Student: An aspartate on a helix lies at the centre of this site, on a STAS/SEC14 domain-containing protein from Polyangia. The binder is a nanobody, and both chains are numbered sequentially, without an antibody scheme.

Target: MYTINNAVGALVEIRIWTPVTVEEAGAWSRDHDRVVDGVADTYVCFVDLVGATVFPPGAVEAYTAVMRDEPRLRRTGILLGTSAVQSLQVDRMLRDASNPVRRAYRDPLELLAWLDPVLGPLERVRLRSVMRQHGHVTELAHG

Starting nanobody: DVQLVESGGGLVQPGGSLRLSCAASESISSSENLAWYRQGPGEQRELVAVIITPTFIDYADSVKGRFTISRDNAKNMVYLLMSNLRPEDTAVYYCNRRNARPWGQGTQVTVSS

Structure prediction before any mutation:
Amino acid sequence: MYTINNAVGALVEIRIWTPVTVEEAGAWSRDHDRVVDGVADTYVCFVDLVGATVFPPGAVEAYTAVMRDEPRLRRTGILLGTSAVQSLQVDRMLRDASNPVRRAYRDPLELLAWLDPVLGPLERVRLRSVMRQHGHVTELAHG
Amino acid sequence: DVQLVESGGGLVQPGGSLRLSCAASESISSSENLAWYRQGPGEQRELVAVIITPTFIDYADSVKGRFTISRDNAKNMVYLLMSNLRPEDTAVYYCNRRNARPWGQGTQVTVSS
Repeated sequence: MYTINNAVGALVEIRIWTPVTVEEAGAWSRDHDRVVDGVADTYVCFVDLVGATVFPPGAVEAYTAVMRDEPRLRRTGILLGTSAVQSLQVDRMLRDASNPVRRAYRDPLELLAWLDPVLGPLERVRLRSVMRQHGHVTELAHG
Repeated sequence: DVQLVESGGGLVQPGGSLRLSCAASESISSSENLAWYRQGPGEQRELVAVIITPTFIDYADSVKGRFTISRDNAKNMVYLLMSNLRPEDTAVYYCNRRNARPWGQGTQVTVSS
């Protein structure tokens, strides 16, 4: 299961949760292309994997293929779930894609610190709203 | 950056075949995601096929089993072999690095009914 959205500026919001099929990862790759094509210049990705556990090998291959070559990507922040297997799969995908603009975090505050320097004010507000809606942070109401 | 120029479009009958070619201005890295896109009249541009390595290729559902993407890094070429063409395959076809800008001129494919 997945969602991909570009609601504010250059922020692309990706959520993936299990179960995931190889066919669904192919559909994800095409939807990712469509959404990113709608962004005029560079884009910034937030990827929420908290609801995901183990990816099938074909899905890992599909995700890694996209990650190897994203010419307009400025930064990606990946929010990890609690699965040790998922963490190892993500670590492998990041190594295989070999692009330092992608980082994975368990702490949503560290992920925010990674993305904030490349986001505008409206995109920052949107990202915090998405994280709160997904239940990852509760303190974003302090202003 | 690498410039990509499409060619090989034309008019064909339904059930016919075409081979589109995409010439790169310089060497293509094996890690680059190379793709064919198409845009029909009044439609959004859509991904048709993508190739990264000889072992990872993906197609739009509408063209699976009929179209074949390939690359020849020694010749700096990407190809799209289109078989069993249908009127709905009529579009301008573009070759590019996946999600890259700018777009080339494209090559027109017209399948007459």

What surrounds that aspartate?

Tutor: Target D33 shares its helix with R30, H32 and D37. Nearby are helical A62, A65 and V66, and a loop carrying D69, P71 and R72. Every structure and binding verdict here comes from computation, not experiment. Each candidate is compared with the reference, the best design so far.

Student: What do the nanobody swaps E32T and I52A do?

Tutor: The modelled interaction gets stronger, making this the reference. CDR1 position 32 only grazes target D69 either way, and CDR2 position 52 loses most of its packing against target A65. Removing a negative charge near D69 may help, as may a new salt bridge from binder R98 to target D33.

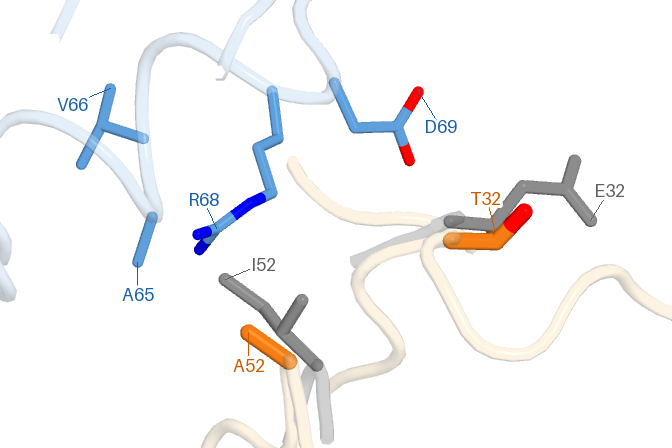
E32T and I52A near target A65 and D69, with old side chains gray, new ones orange and target residues blue. Dashes in these pictures mark polar contacts in a single prediction; the discussion ignores those that don't recur across predictions.

Student: And T53S with F56L, both in CDR2?

Tutor: They are predicted to bind worse. Position 53 loses its faint touch on target R68, while leucine lies against target E61 instead of covering A62 and A65. A ring may suit that flat alanine patch better.

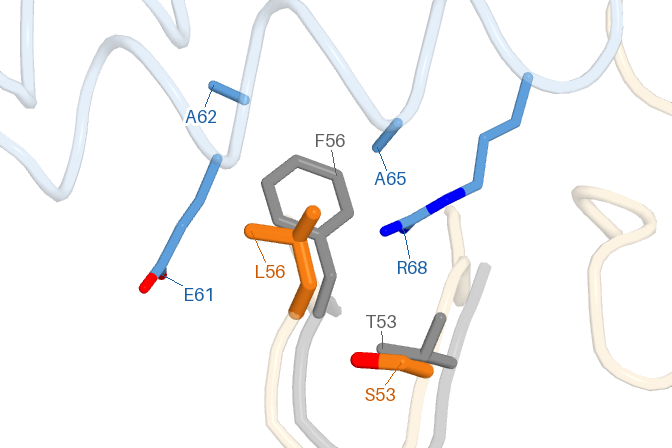
T53S and F56L near target E61, A62, A65 and R68.

Student: How about R97K and R101F in CDR3?

Tutor: That is expected to hurt badly, and no reliable pose emerges. In the reference, these arginines form salt bridges with target D69 and D37 respectively. Lysine keeps the charge but offers fewer hydrogen bonds, and phenylalanine offers neither.

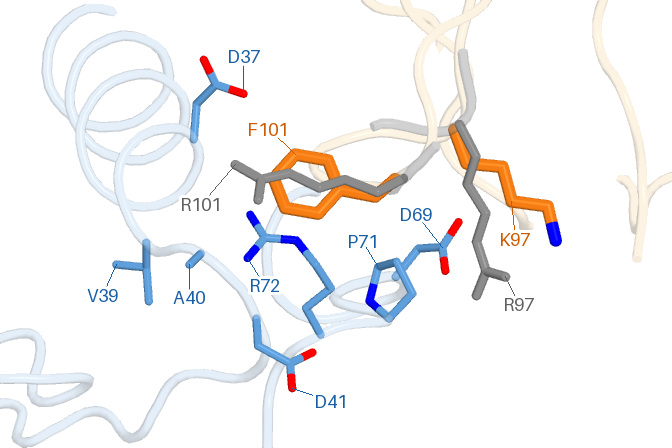
R97K and R101F near target D37, D69, P71 and R72.

Student: What about A52Y with T53S?

Tutor: This candidate is predicted to bind better and becomes the reference. Tyrosine packs against target A65 and V66, where alanine hardly reached. S53 makes no lasting contact, so covering that nonpolar surface is the likelier explanation.

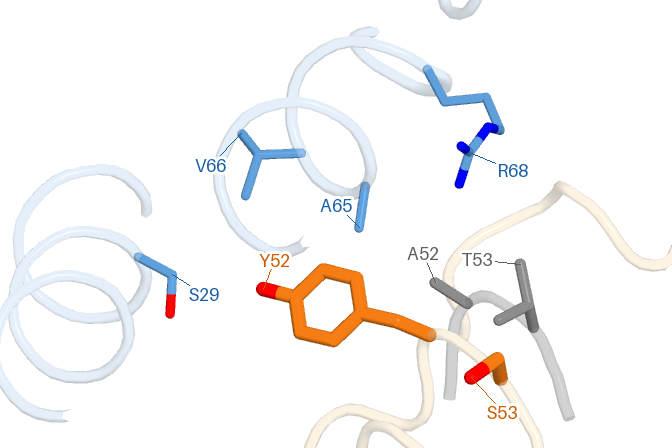
A52Y and T53S near target A65, V66 and R68.

Student: Suppose we take D58K and N99R?

Tutor: Binding becomes far less likely, by the model, which finds no convincing arrangement. Binder D58 pairs with target R30 in the reference, so lysine could bring repulsion. Arginine may also be too large where N99 nestles against target D33 and V36.

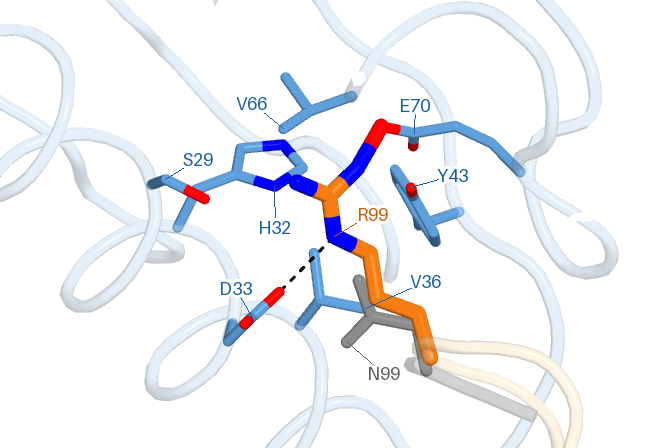
N99R near target H32, D33 and V36.

Student: What happens with N33A and D58F?

Tutor: They are predicted to destabilize the complex greatly. Alanine keeps the backbone hydrogen bond to target D69, but loses asparagine's packing there and its bond to the target A65 backbone. Phenylalanine trades the salt bridge for packing on target G26 and R30. Either loss could matter.

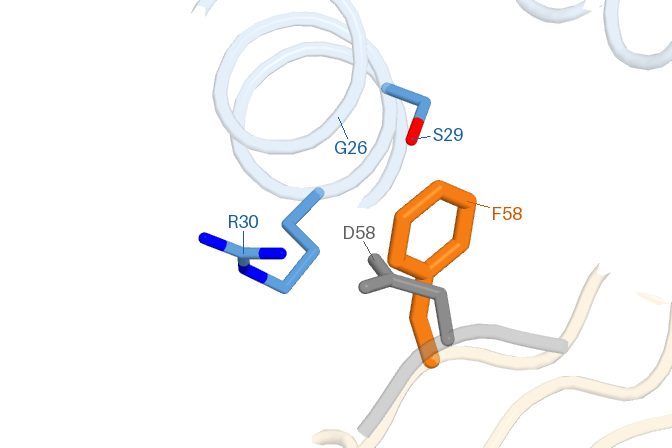
D58F near target G26, S29 and R30.

Student: And S31H with R98S?

Tutor: The modelled interaction gets much weaker. Histidine gains packing on target R68, but serine keeps only a hydrogen bond to target D33. Arginine bonds to target H32 and the S29 backbone while lying against D33 and V66, so losing its reach probably dominates.

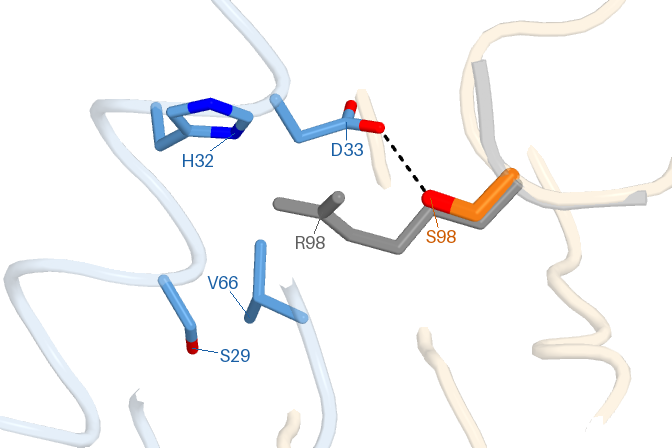
R98S near target S29, H32, D33 and V66.

Student: What does F56L do alongside D58Q?

Tutor: Predicted binding is about unchanged, and the reference stays. Leucine again shifts to target E61, while glutamine replaces the salt bridge to target R30 with a bond to the G26 backbone. Neither the ring nor that bridge seems indispensable.

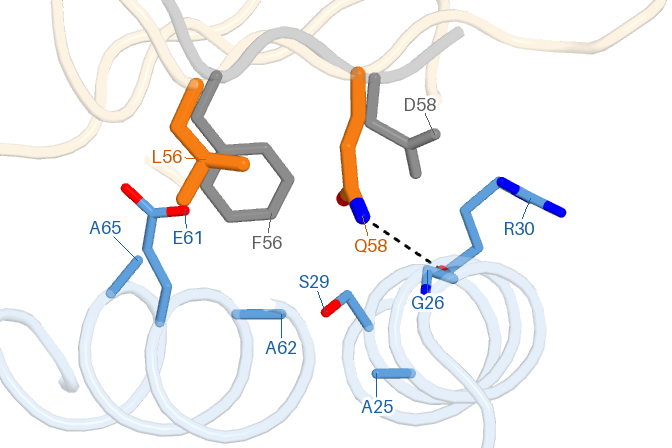
F56L and D58Q near target G26, R30, E61 and A62.

Student: How do S31D and F56K fare?

Tutor: These swaps are expected to hurt. Aspartate, like serine, only skims target R68 and D69. Lysine touches target A62 but gives up A65, and its charge plausibly suits that patch poorly.

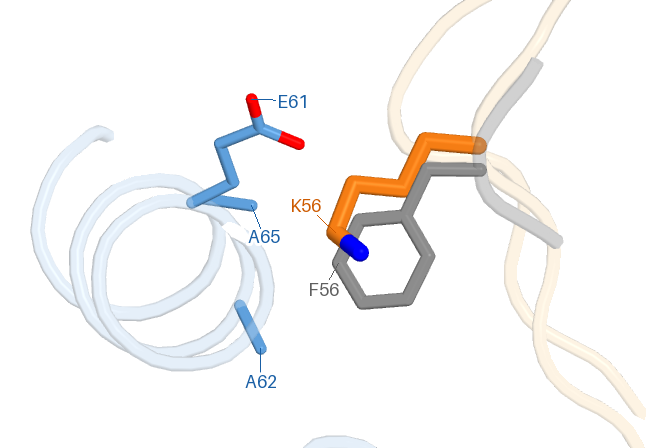
F56K near target E61, A62 and A65.

Student: What of R97Y and R98P?

Tutor: The candidate is predicted to bind far worse, with no dependable pose. Both swaps remove positive charges facing target D69 and D33, and proline may also distort CDR3.

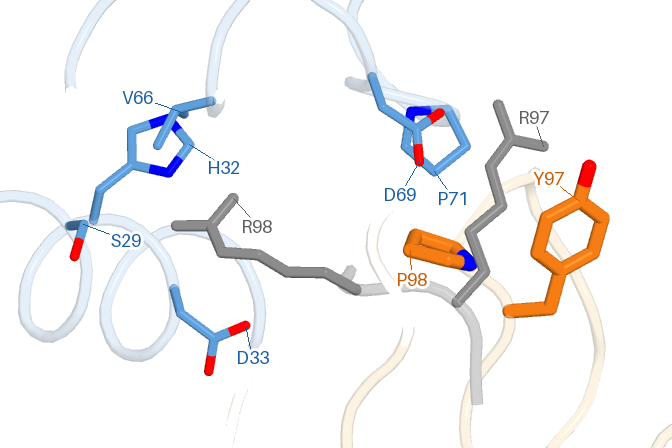
R97Y and R98P, laid onto the reference pose, near target H32, D33, D69 and P71.

Student: And S31R with T32N?

Tutor: They are predicted to stabilize the complex, giving a new reference. Arginine packs along target R68 despite their like charges, and hydrogen-bonds to the backbone of target D96 and A97. N32 still just brushes target D69, so arginine's reach is the probable source.

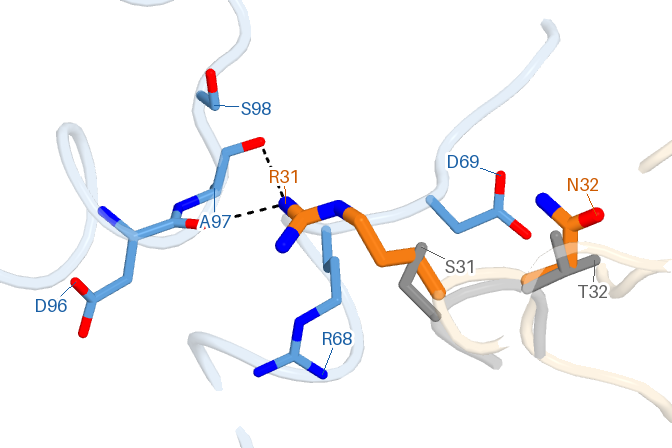
S31R and T32N near target R68, D69, D96 and A97.

Student: What follows from F56S and N99Y?

Tutor: The modelled interaction gets weaker. Tyrosine spreads over target H32, D33, V36 and their neighbours, but serine abandons target A62 and A65. Binder R31 also loses its bonds to the target backbone, and binder Y52 leaves target V66. Added packing in one place apparently fails to repay losses elsewhere.

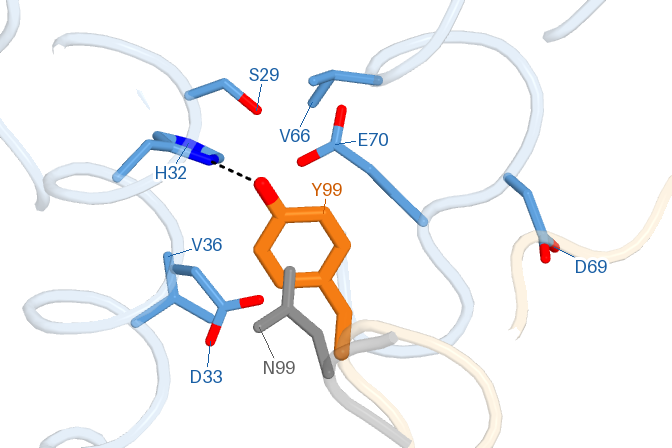
N99Y near target H32, D33, V36 and V66.

Student: What about N99S and R101W?

Tutor: By the model, binding is much less likely. Serine shifts from target D33 and V36 to D37. Tryptophan finds no stable contact, forfeiting arginine's salt bridge and backbone bond to target D37 and its packing on R72.

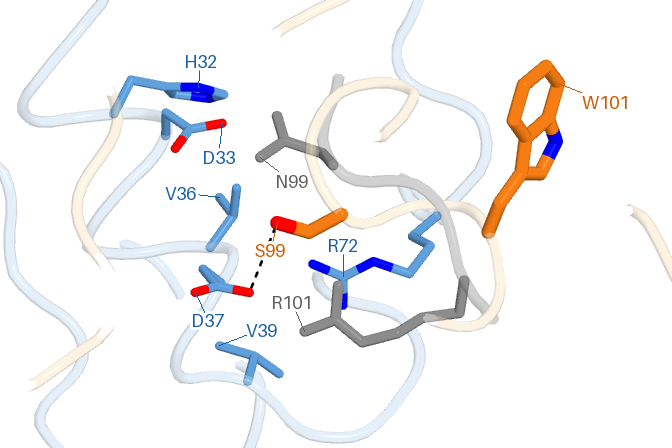
N99S and R101W near target D33, V36, D37 and R72.

Student: And N99S with R97K?

Tutor: This pair is predicted to bind worse. Serine keeps the hydrogen bonds to target D33 and R72 but loses V36. Lysine scarcely reaches target D69 and leaves P71, suggesting that charge alone cannot replace arginine here.

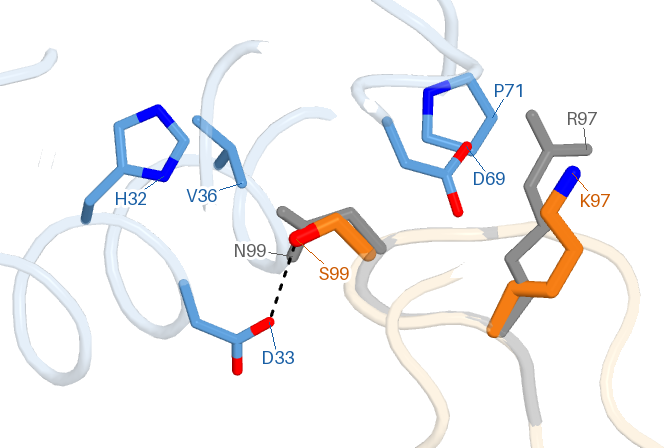
R97K and N99S near target D33, V36, D69 and P71.

Student: How does A100Y go with R101W?

Tutor: It is expected to hurt severely. Tyrosine extends alanine's packing on target P71 to R72, but tryptophan again makes no lasting contact. Every candidate lacking binder R101 fares far worse, which points to its grip on target D37, though it never changes alone.

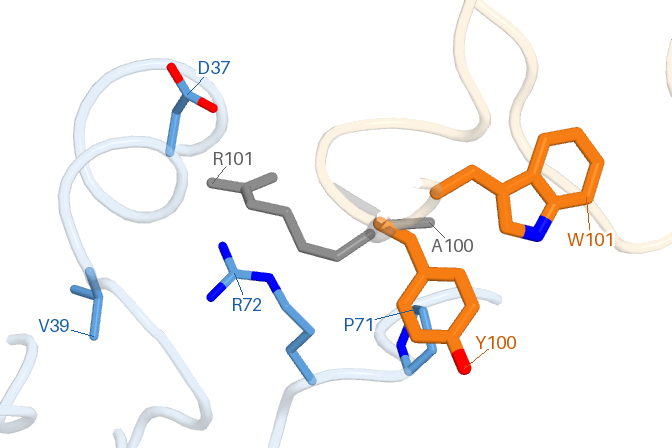
A100Y and R101W near target D37, P71 and R72.

Student: Which design comes out best?

Tutor: The one carrying S31R, E32N, I52Y and T53S relative to the start. It is predicted to bind far better, with a confidently modelled interface.

Final nanobody: DVQLVESGGGLVQPGGSLRLSCAASESISSRNNLAWYRQGPGEQRELVAVIYSPTFIDYADSVKGRFTISRDNAKNMVYLLMSNLRPEDTAVYYCNRRNARPWGQGTQVTVSS

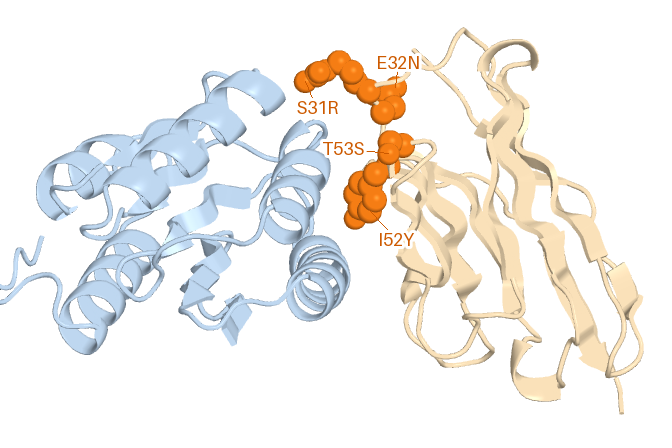
The final complex, with target pale blue, binder pale orange and side chains differing from the start as orange spheres.

Student: So what does this target want?

Tutor: The predictions favor binder arginines at 97, 98 and 101, facing target D69, D33 and D37 with charge, reach and hydrogen bonds. Another at 31 reaches the target backbone at D96 and A97. They favor tyrosine at 52 and, less strictly, phenylalanine at 56 over the target's A62, A65 and V66 patch. Asparagines suit binder positions 33 and 99, while 58 appears to accept aspartate or glutamine. Because swaps come in pairs, individual roles remain inferences, but the predictions argue against replacing the CDR3 arginines, putting serine or lysine at 56, or setting a positive charge opposite target R30.